Editing a minibinder against a Streptomyces ANTAR domain protein

The target is an ANTAR domain-containing protein from an unclassified Streptomyces, possibly just one domain of it: MTDEDFPDDKVAALQEEVAALQEEVDQLRQAVISHAVIDQAIGVLIAVRGLRSDEGWNVLREVSQHTNIKVREIARHVLWWAHSGWLLPEIRPKLHAAVVNARRARREAEAAFRQDDRADGSGQPAGRGSPR

Its site spans helices and loops, with exposed tryptophans and aliphatic side chains bordered by charged residues. The starting minibinder has 74 residues and meets the site with its first and third helices: PSKRERRRAFVKLMYDFSRKIGKAMKAGDKKRAEELIEEAVEEGRRKYGFTDEEAEKMRRWLLEVLEFFERRRQ

Folding the sequences together gives this model.
Amino acid sequence: MTDEDFPDDKVAALQEEVAALQEEVDQLRQAVISHAVIDQAIGVLIAVRGLRSDEGWNVLREVSQHTNIKVREIARHVLWWAHSGWLLPEIRPKLHAAVVNARRARREAEAAFRQDDRADGSGQPAGRGSPR
Amino acid sequence: PSKRERRRAFVKLMYDFSRKIGKAMKAGDKKRAEELIEEAVEEGRRKYGFTDEEAEKMRRWLLEVLEFFERRRQ
Repeated sequence: MTDEDFPDDKVAALQEEVAALQEEVDQLRQAVISHAVIDQAIGVLIAVRGLRSDEGWNVLREVSQHTNIKVREIARHVLWWAHSGWLLPEIRPKLHAAVVNARRARREAEAAFRQDDRADGSGQPAGRGSPR
Repeated sequence: PSKRERRRAFVKLMYDFSRKIGKAMKAGDKKRAEELIEEAVEEGRRKYGFTDEEAEKMRRWLLEVLEFFERRRQ
């Protein structure tokens, strides 16, 4: 029996598999850490600006798009702002605008829902409760 | 370094150094906070090749951070 027939090739293959799995675990850990920062920033926006959870995400994404700063970095600056009260001047006006836009979209959606609910009844005019 | 790479470094350095400046100001160490402004600008120039415009913008905004914390201590 030679060394080539011994399980050294199988050990090397297992070592490669372990390294690949360790890299995958590291990549997943970094993704979890990145999402935690973003979730914390959404929490700040909910608490400070009265936004809904989905609105907080959309605000961060909108600011990221208009500043060309990654969402994770926007989130870090938002957290620093929550702690300190100071916000990077490049982010400050875009954050304000994004919050205003989110509130406007909510009001429009709520108005559309009330109109749709009132018009419910397959083309019946407003005043569906008239024969009461 | 590319313009995109310098911008990414700028945003990150602003985050890192505003936290350091805030800590120094809370400890009452304004001299240290002023040194941190120059350290940030020097790191930007040396490590990332900041233009004079980028370096001056960073100095101006970190000074704004220092002054913000100074007002809060009074």

All structures and binding outcomes here are computed predictions, and none comes from an experiment. Each candidate edits the baseline, meaning the best binder so far, and its edits carry forward only if it becomes the new baseline.

Does R19->Y strengthen the binder's hold on the target? No, predicted binding gets much weaker. Binder R19, in the first helix, lies against target W80, while the tyrosine variant has no reliable placement. A flexible, cationic side chain may suit that ring better than a rigid aromatic one.

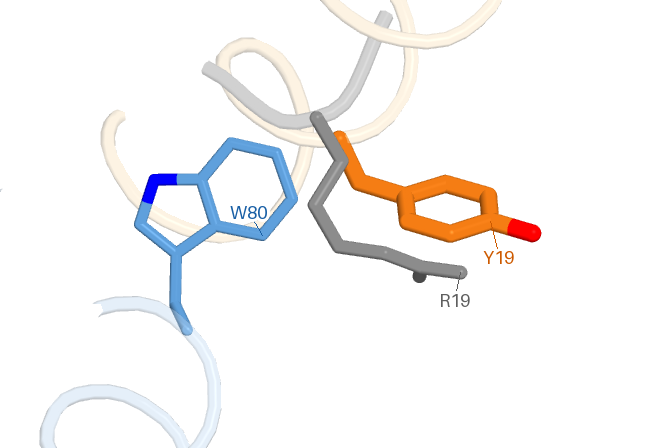
R19->Y beside target W80, with the old side chain gray, the new one orange and target residues blue. In every panel, a dashed line is a polar contact in that particular model; the text counts only contacts that most of the models share.

If R7->M + K26->A + V65->I were made, would the binder be stronger or weaker? Much weaker, by prediction. Binder R7 hydrogen-bonds to the target's T67 backbone and pairs with its E90, K26 bonds to target H83, and V65 touches target W86. Removing polar partners may hurt, but the variant's position is too uncertain to single out an edit.

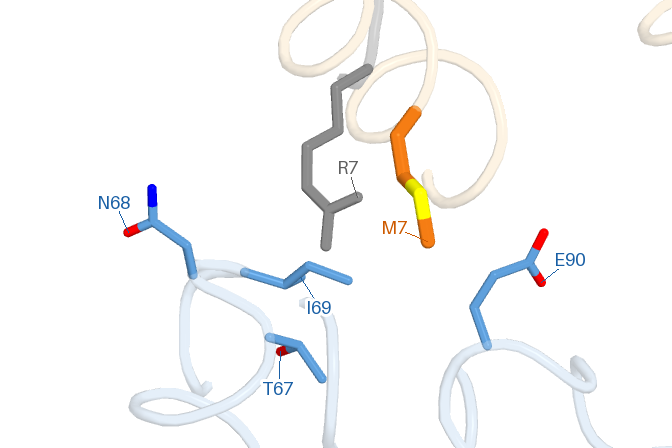
R7->M near target T67, N68, I69 and E90.

Does the R7->P variant hold the target more tightly? Seemingly not; its modelled grip loosens sharply, with no dependable docking. Proline cannot reproduce arginine's bonds to target T67 and E90, and it may also distort the first helix.

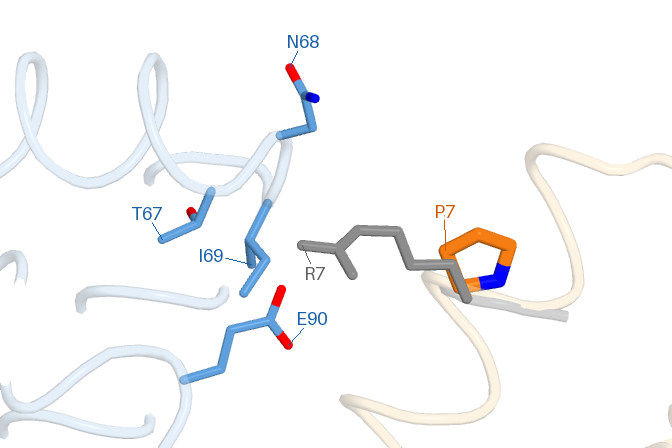
R7->P, overlaid on the earlier pose, near target T67 and E90.

Does V11->E + E64->P + R72->A strengthen binding? No, predicted binding falls steeply, and the binder sits differently. Binder V11 rests on target I69, whereas E11 ends up near the like-charged target D39. In the third helix, P64 loses the salt bridge to target R92, and A72 a glancing contact with target S84. Charging a hydrophobic contact and putting proline in a helix are both plausible causes.

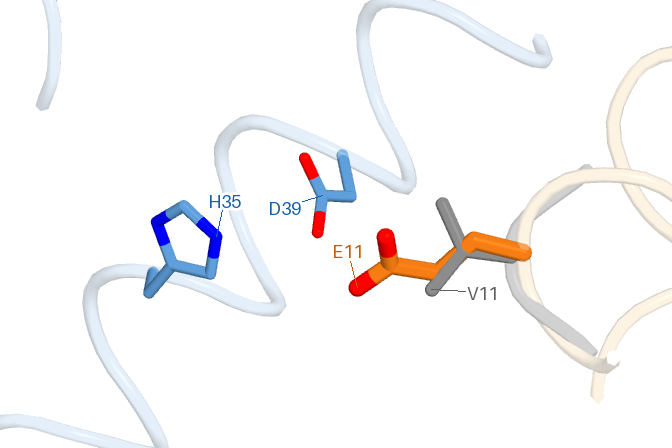
V11->E near target H35 and D39, with the old binder overlaid on the new pose.

Would S18->W + V65->W make a stronger or weaker binder? Far weaker, as computed, with no clear binding arrangement. Binder S18 and V65 are small residues set against target W80 and W86, respectively. There may be too little room for two more large rings.

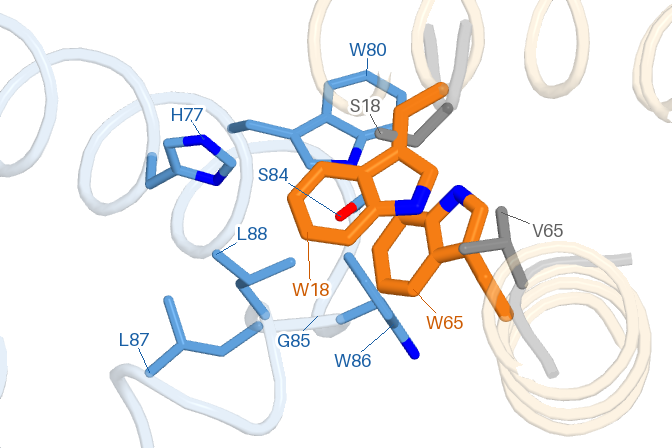
S18->W + V65->W, overlaid on the earlier pose, near target W80 and W86.

Does the Y15->L + S18->Y + R72->N variant hold on more tightly? Seemingly not; its predicted grip is far looser and its placement uncertain. Binder Y15 spans target R76, H77 and W80, while S18 meets that same tryptophan and R72 grazes target S84. Leucine may cover less surface and Y18 may crowd it, though these effects are not separated.

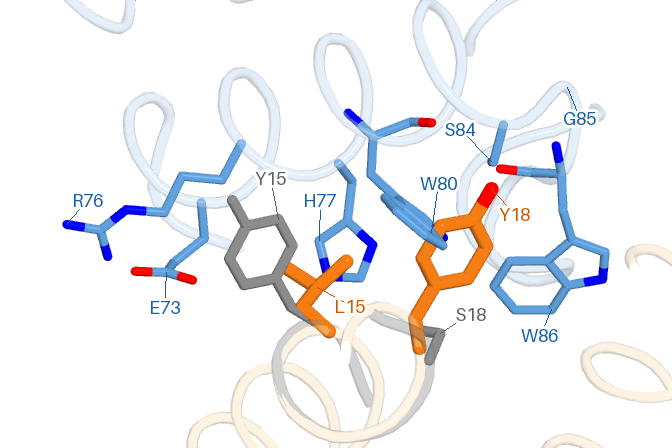
Y15->L + S18->Y, overlaid on the earlier pose, near target R76, H77 and W80.

Does E64->K + F68->M strengthen the hold? No, binding is predicted to weaken greatly, leaving no trustworthy pose. Binder E64 pairs with target R92, which lysine would likely repel. Methionine also removes the ring that F68 lays across target S84, G85 and W86.

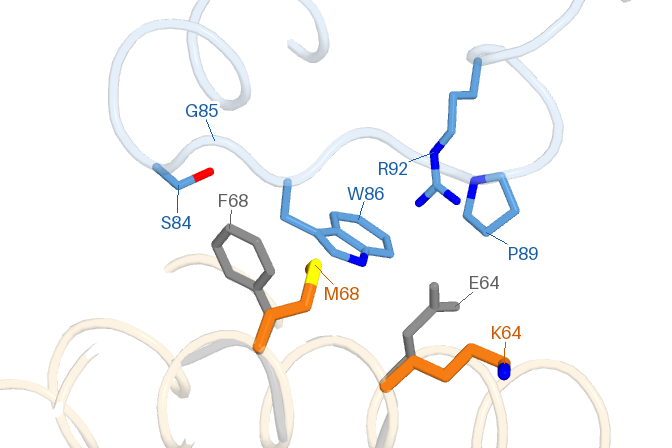
E64->K + F68->M, overlaid on the earlier pose, near target S84, W86 and R92.

With V65->L + F68->W, is the binder stronger or weaker? Neither; predicted binding is comparable, so the starting design remains the baseline. Binder L65 still touches target W86. W68 keeps contact with target G85 and W86 and hydrogen-bonds to the S84 backbone, while binder E64 gains a bond to target W86. These larger side chains seem tolerated, but the added bonds bring no evident benefit.

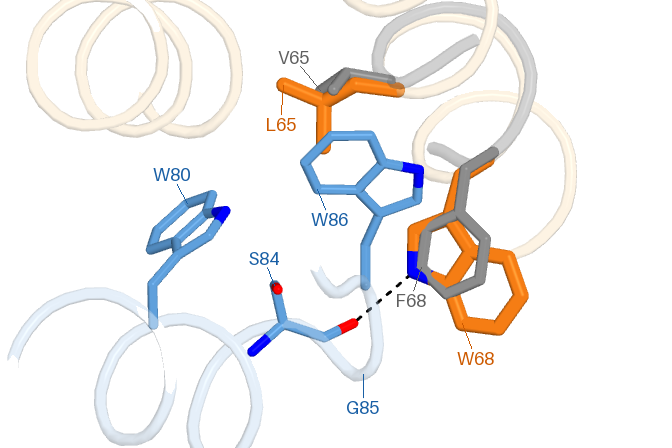
V65->L + F68->W near target W80, S84, G85 and W86.

Does the K12->R + F68->H variant hold on more tightly? Seemingly yes; predicted binding improves, and this becomes the baseline. Binder K12 sits near the like-charged target R76, whereas R12 has no steady contact. H68 bonds to the target's S84 backbone and lies against its G85 and W86. Binder V11 gains packing against target H77, and E64 a bond to target W86. W68 makes the same backbone bond without a gain, so the smaller ring or eased repulsion may matter more.

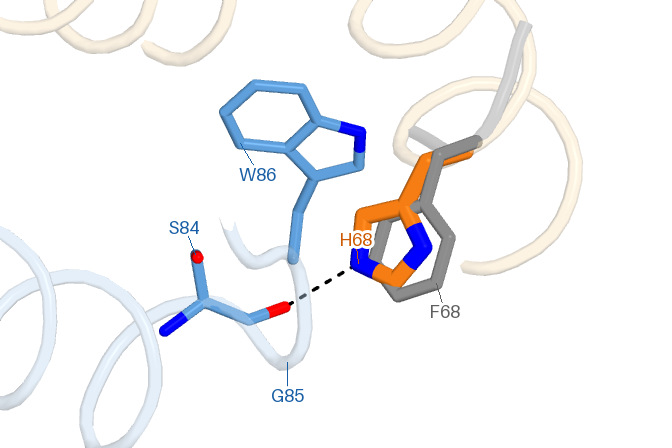
F68->H beside target S84, G85 and W86.

Does L63->E + E67->R + R72->K strengthen binding? No, computed binding gets weaker. Binder positions 63 and 67 make no lasting target contact before or after, and K72 keeps the bond that R72 now makes to the target's S84 backbone. The contacts do not explain this loss.

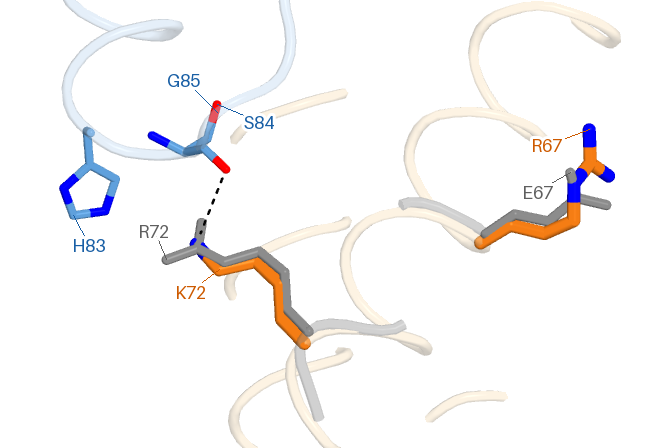
E67->R + R72->K, shown with target H83, S84 and G85.

Would E64->K alone give a stronger or weaker binder? Much weaker in the prediction, with no convincing placement. Binder E64 hydrogen-bonds to target W86 and forms a salt bridge with target R92. Reversing the charge is enough for a large loss, probably because attraction becomes repulsion.

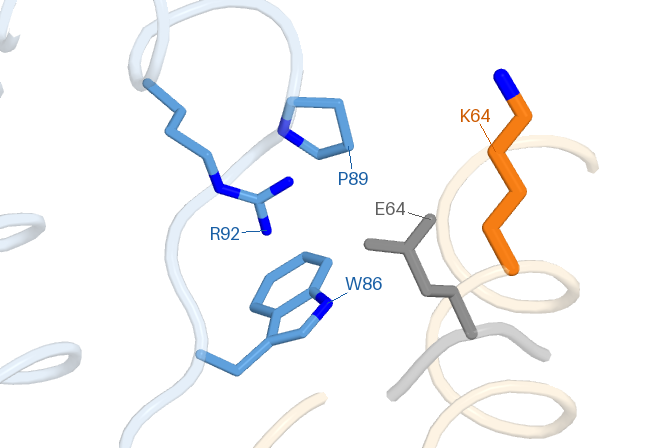
E64->K near target W86, P89 and R92.

Does the V11->F + S18->R variant grip more tightly? Seemingly not; its modelled grip loosens greatly and its pose is unresolved. Binder V11 nestles against target I69 and H77, and S18 against target W80. Both edits add bulk, which may push the first helix off the site.

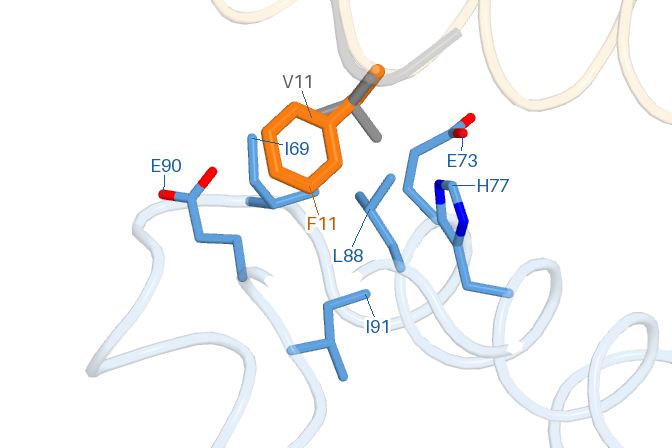
V11->F among target I69, H77 and L88.

Does W61->E strengthen the hold? Yes, it strengthens predicted binding and joins the baseline. Binder W61, in the third helix, covers target L88, P89 and E90. E61 still touches the proline but brings a like charge near target E90. Binder V11, S18 and K57 gain packing against target L88, W86 and E90, respectively, while R7 loses its salt bridge and E64 its bond to target W86. Removing the bulky ring may let the helices settle enough to outweigh those costs.

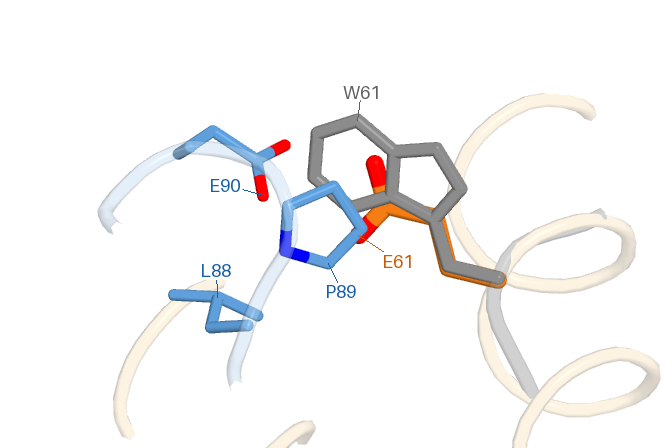
W61->E beside target L88, P89 and E90.

If F10->W + E61->A were made, would the binder be stronger or weaker? Far weaker, by prediction, and without a reliable pose. Binder F10 only brushes target E90, and E61 rests on target P89. Tryptophan may crowd the interface, or alanine may be too short to keep that proline contact.

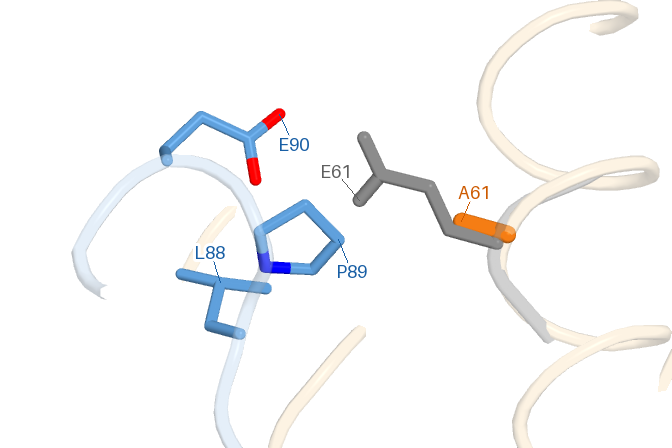
E61->A, overlaid on the earlier pose, near target L88, P89 and E90.

Does the R7->E + E64->D + R72->A variant hold on more tightly? Seemingly not; its computed grip is much looser, with no settled placement. Binder R7 and R72 bond to the target backbone at T67 and S84, and E64 pairs with target R92. E7 could repel target E90, the shorter D64 may reach its partner poorly, and alanine's side chain cannot hydrogen-bond.

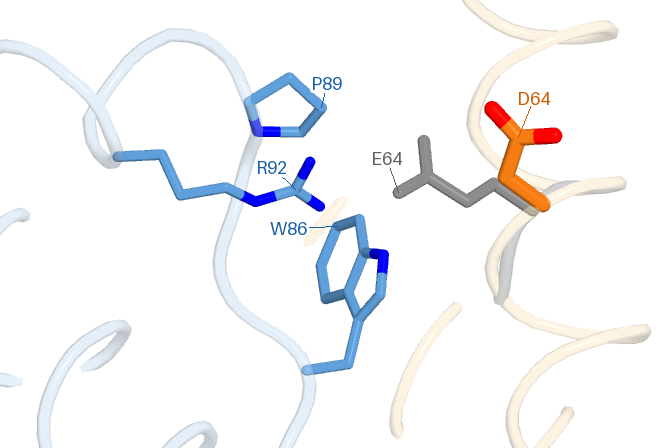
E64->D, overlaid on the earlier pose, near target W86 and R92.

Does R4->E + R7->W + G22->E strengthen binding? Yes, predicted binding improves, and all three edits enter the baseline. Binder positions 4 and 22 gain steady partners: E4 hydrogen-bonds to target N68, and E22 lies against target W80 and H83, bonding to the histidine. W7 keeps the bond to the target's T67 backbone and adds packing against its I69 and E90. Binder R8 also reaches target I69, though K26 loses its bond to target H83, and S18 its bond to target W80 and contact with W86. Broader contact along the first helix may explain the shared gain.

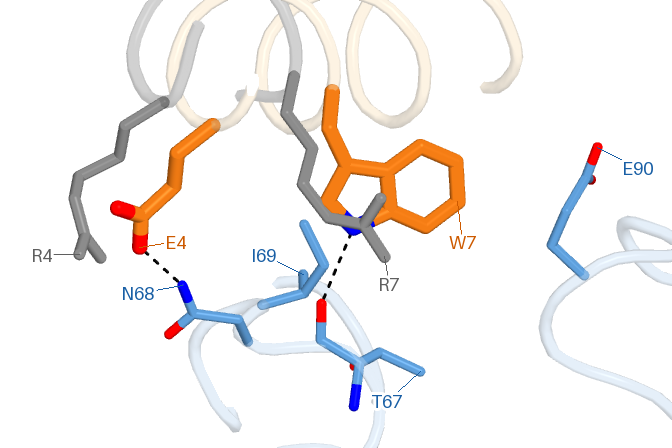
R4->E + R7->W near target T67, N68, I69 and E90.

Would R19->Y + E22->N + H68->L make a stronger or weaker binder? Much weaker, as modelled, and the binder shifts. Y19 meets target H83 and S84 instead of W80, N22 bonds to the target's S84 backbone, and L68 has no steady partner. Binder Y15 and S18 gain contacts, but E4 and W7 lose their hydrogen bonds and W7 leaves target I69. R19->Y is also unfavorable alone, so it may contribute here.

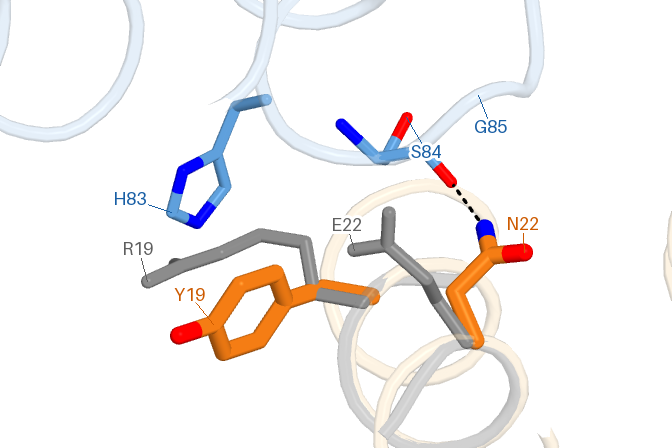
R19->Y + E22->N near target H83, S84 and G85, with the old binder overlaid on the new pose.

The best design carries R4->E + R7->W + K12->R + G22->E + W61->E + F68->H. It has a confidently modelled interface and is predicted to bind far better than the start: PSKEERWRAFVRLMYDFSRKIEKAMKAGDKKRAEELIEEAVEEGRRKYGFTDEEAEKMRRELLEVLEHFERRRQ

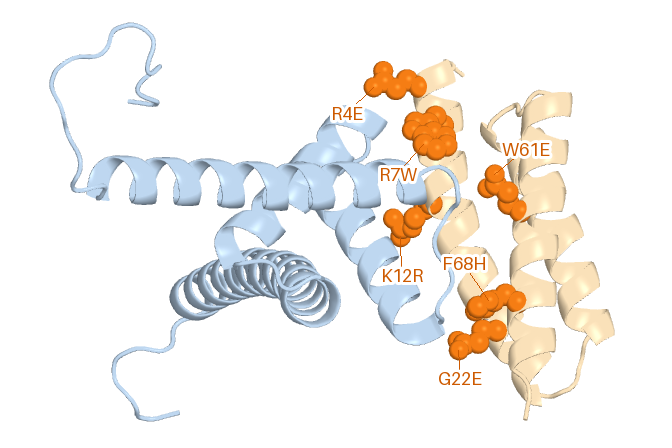
The final complex, with the target pale blue, the binder pale orange and side chains changed from the start as orange spheres.

What does this target want from a binder? The predictions favor a first helix with compact V11 against target I69, H77 and L88, M14 against target W86 and L88, and aromatic Y15, small S18 and flexible R19 around target W80. Binder E4, W7 and E22, favored as a group, extend this face with packing and hydrogen bonds.

On the third helix, the predictions favor glutamate over tryptophan at 61, with K57 pairing with target E90. They also favor an aliphatic residue at 65 and rings at 68 and 69, facing the target's W80 to W86 stretch. Binder E64 seems worth keeping, although its salt bridge is not among the final contacts. The changes to avoid are lysine at 64, tyrosine at 19 and proline in the contacting helices, along with bulky residues at 11 or 18 and charge at 11, where the evidence comes only from combined edits.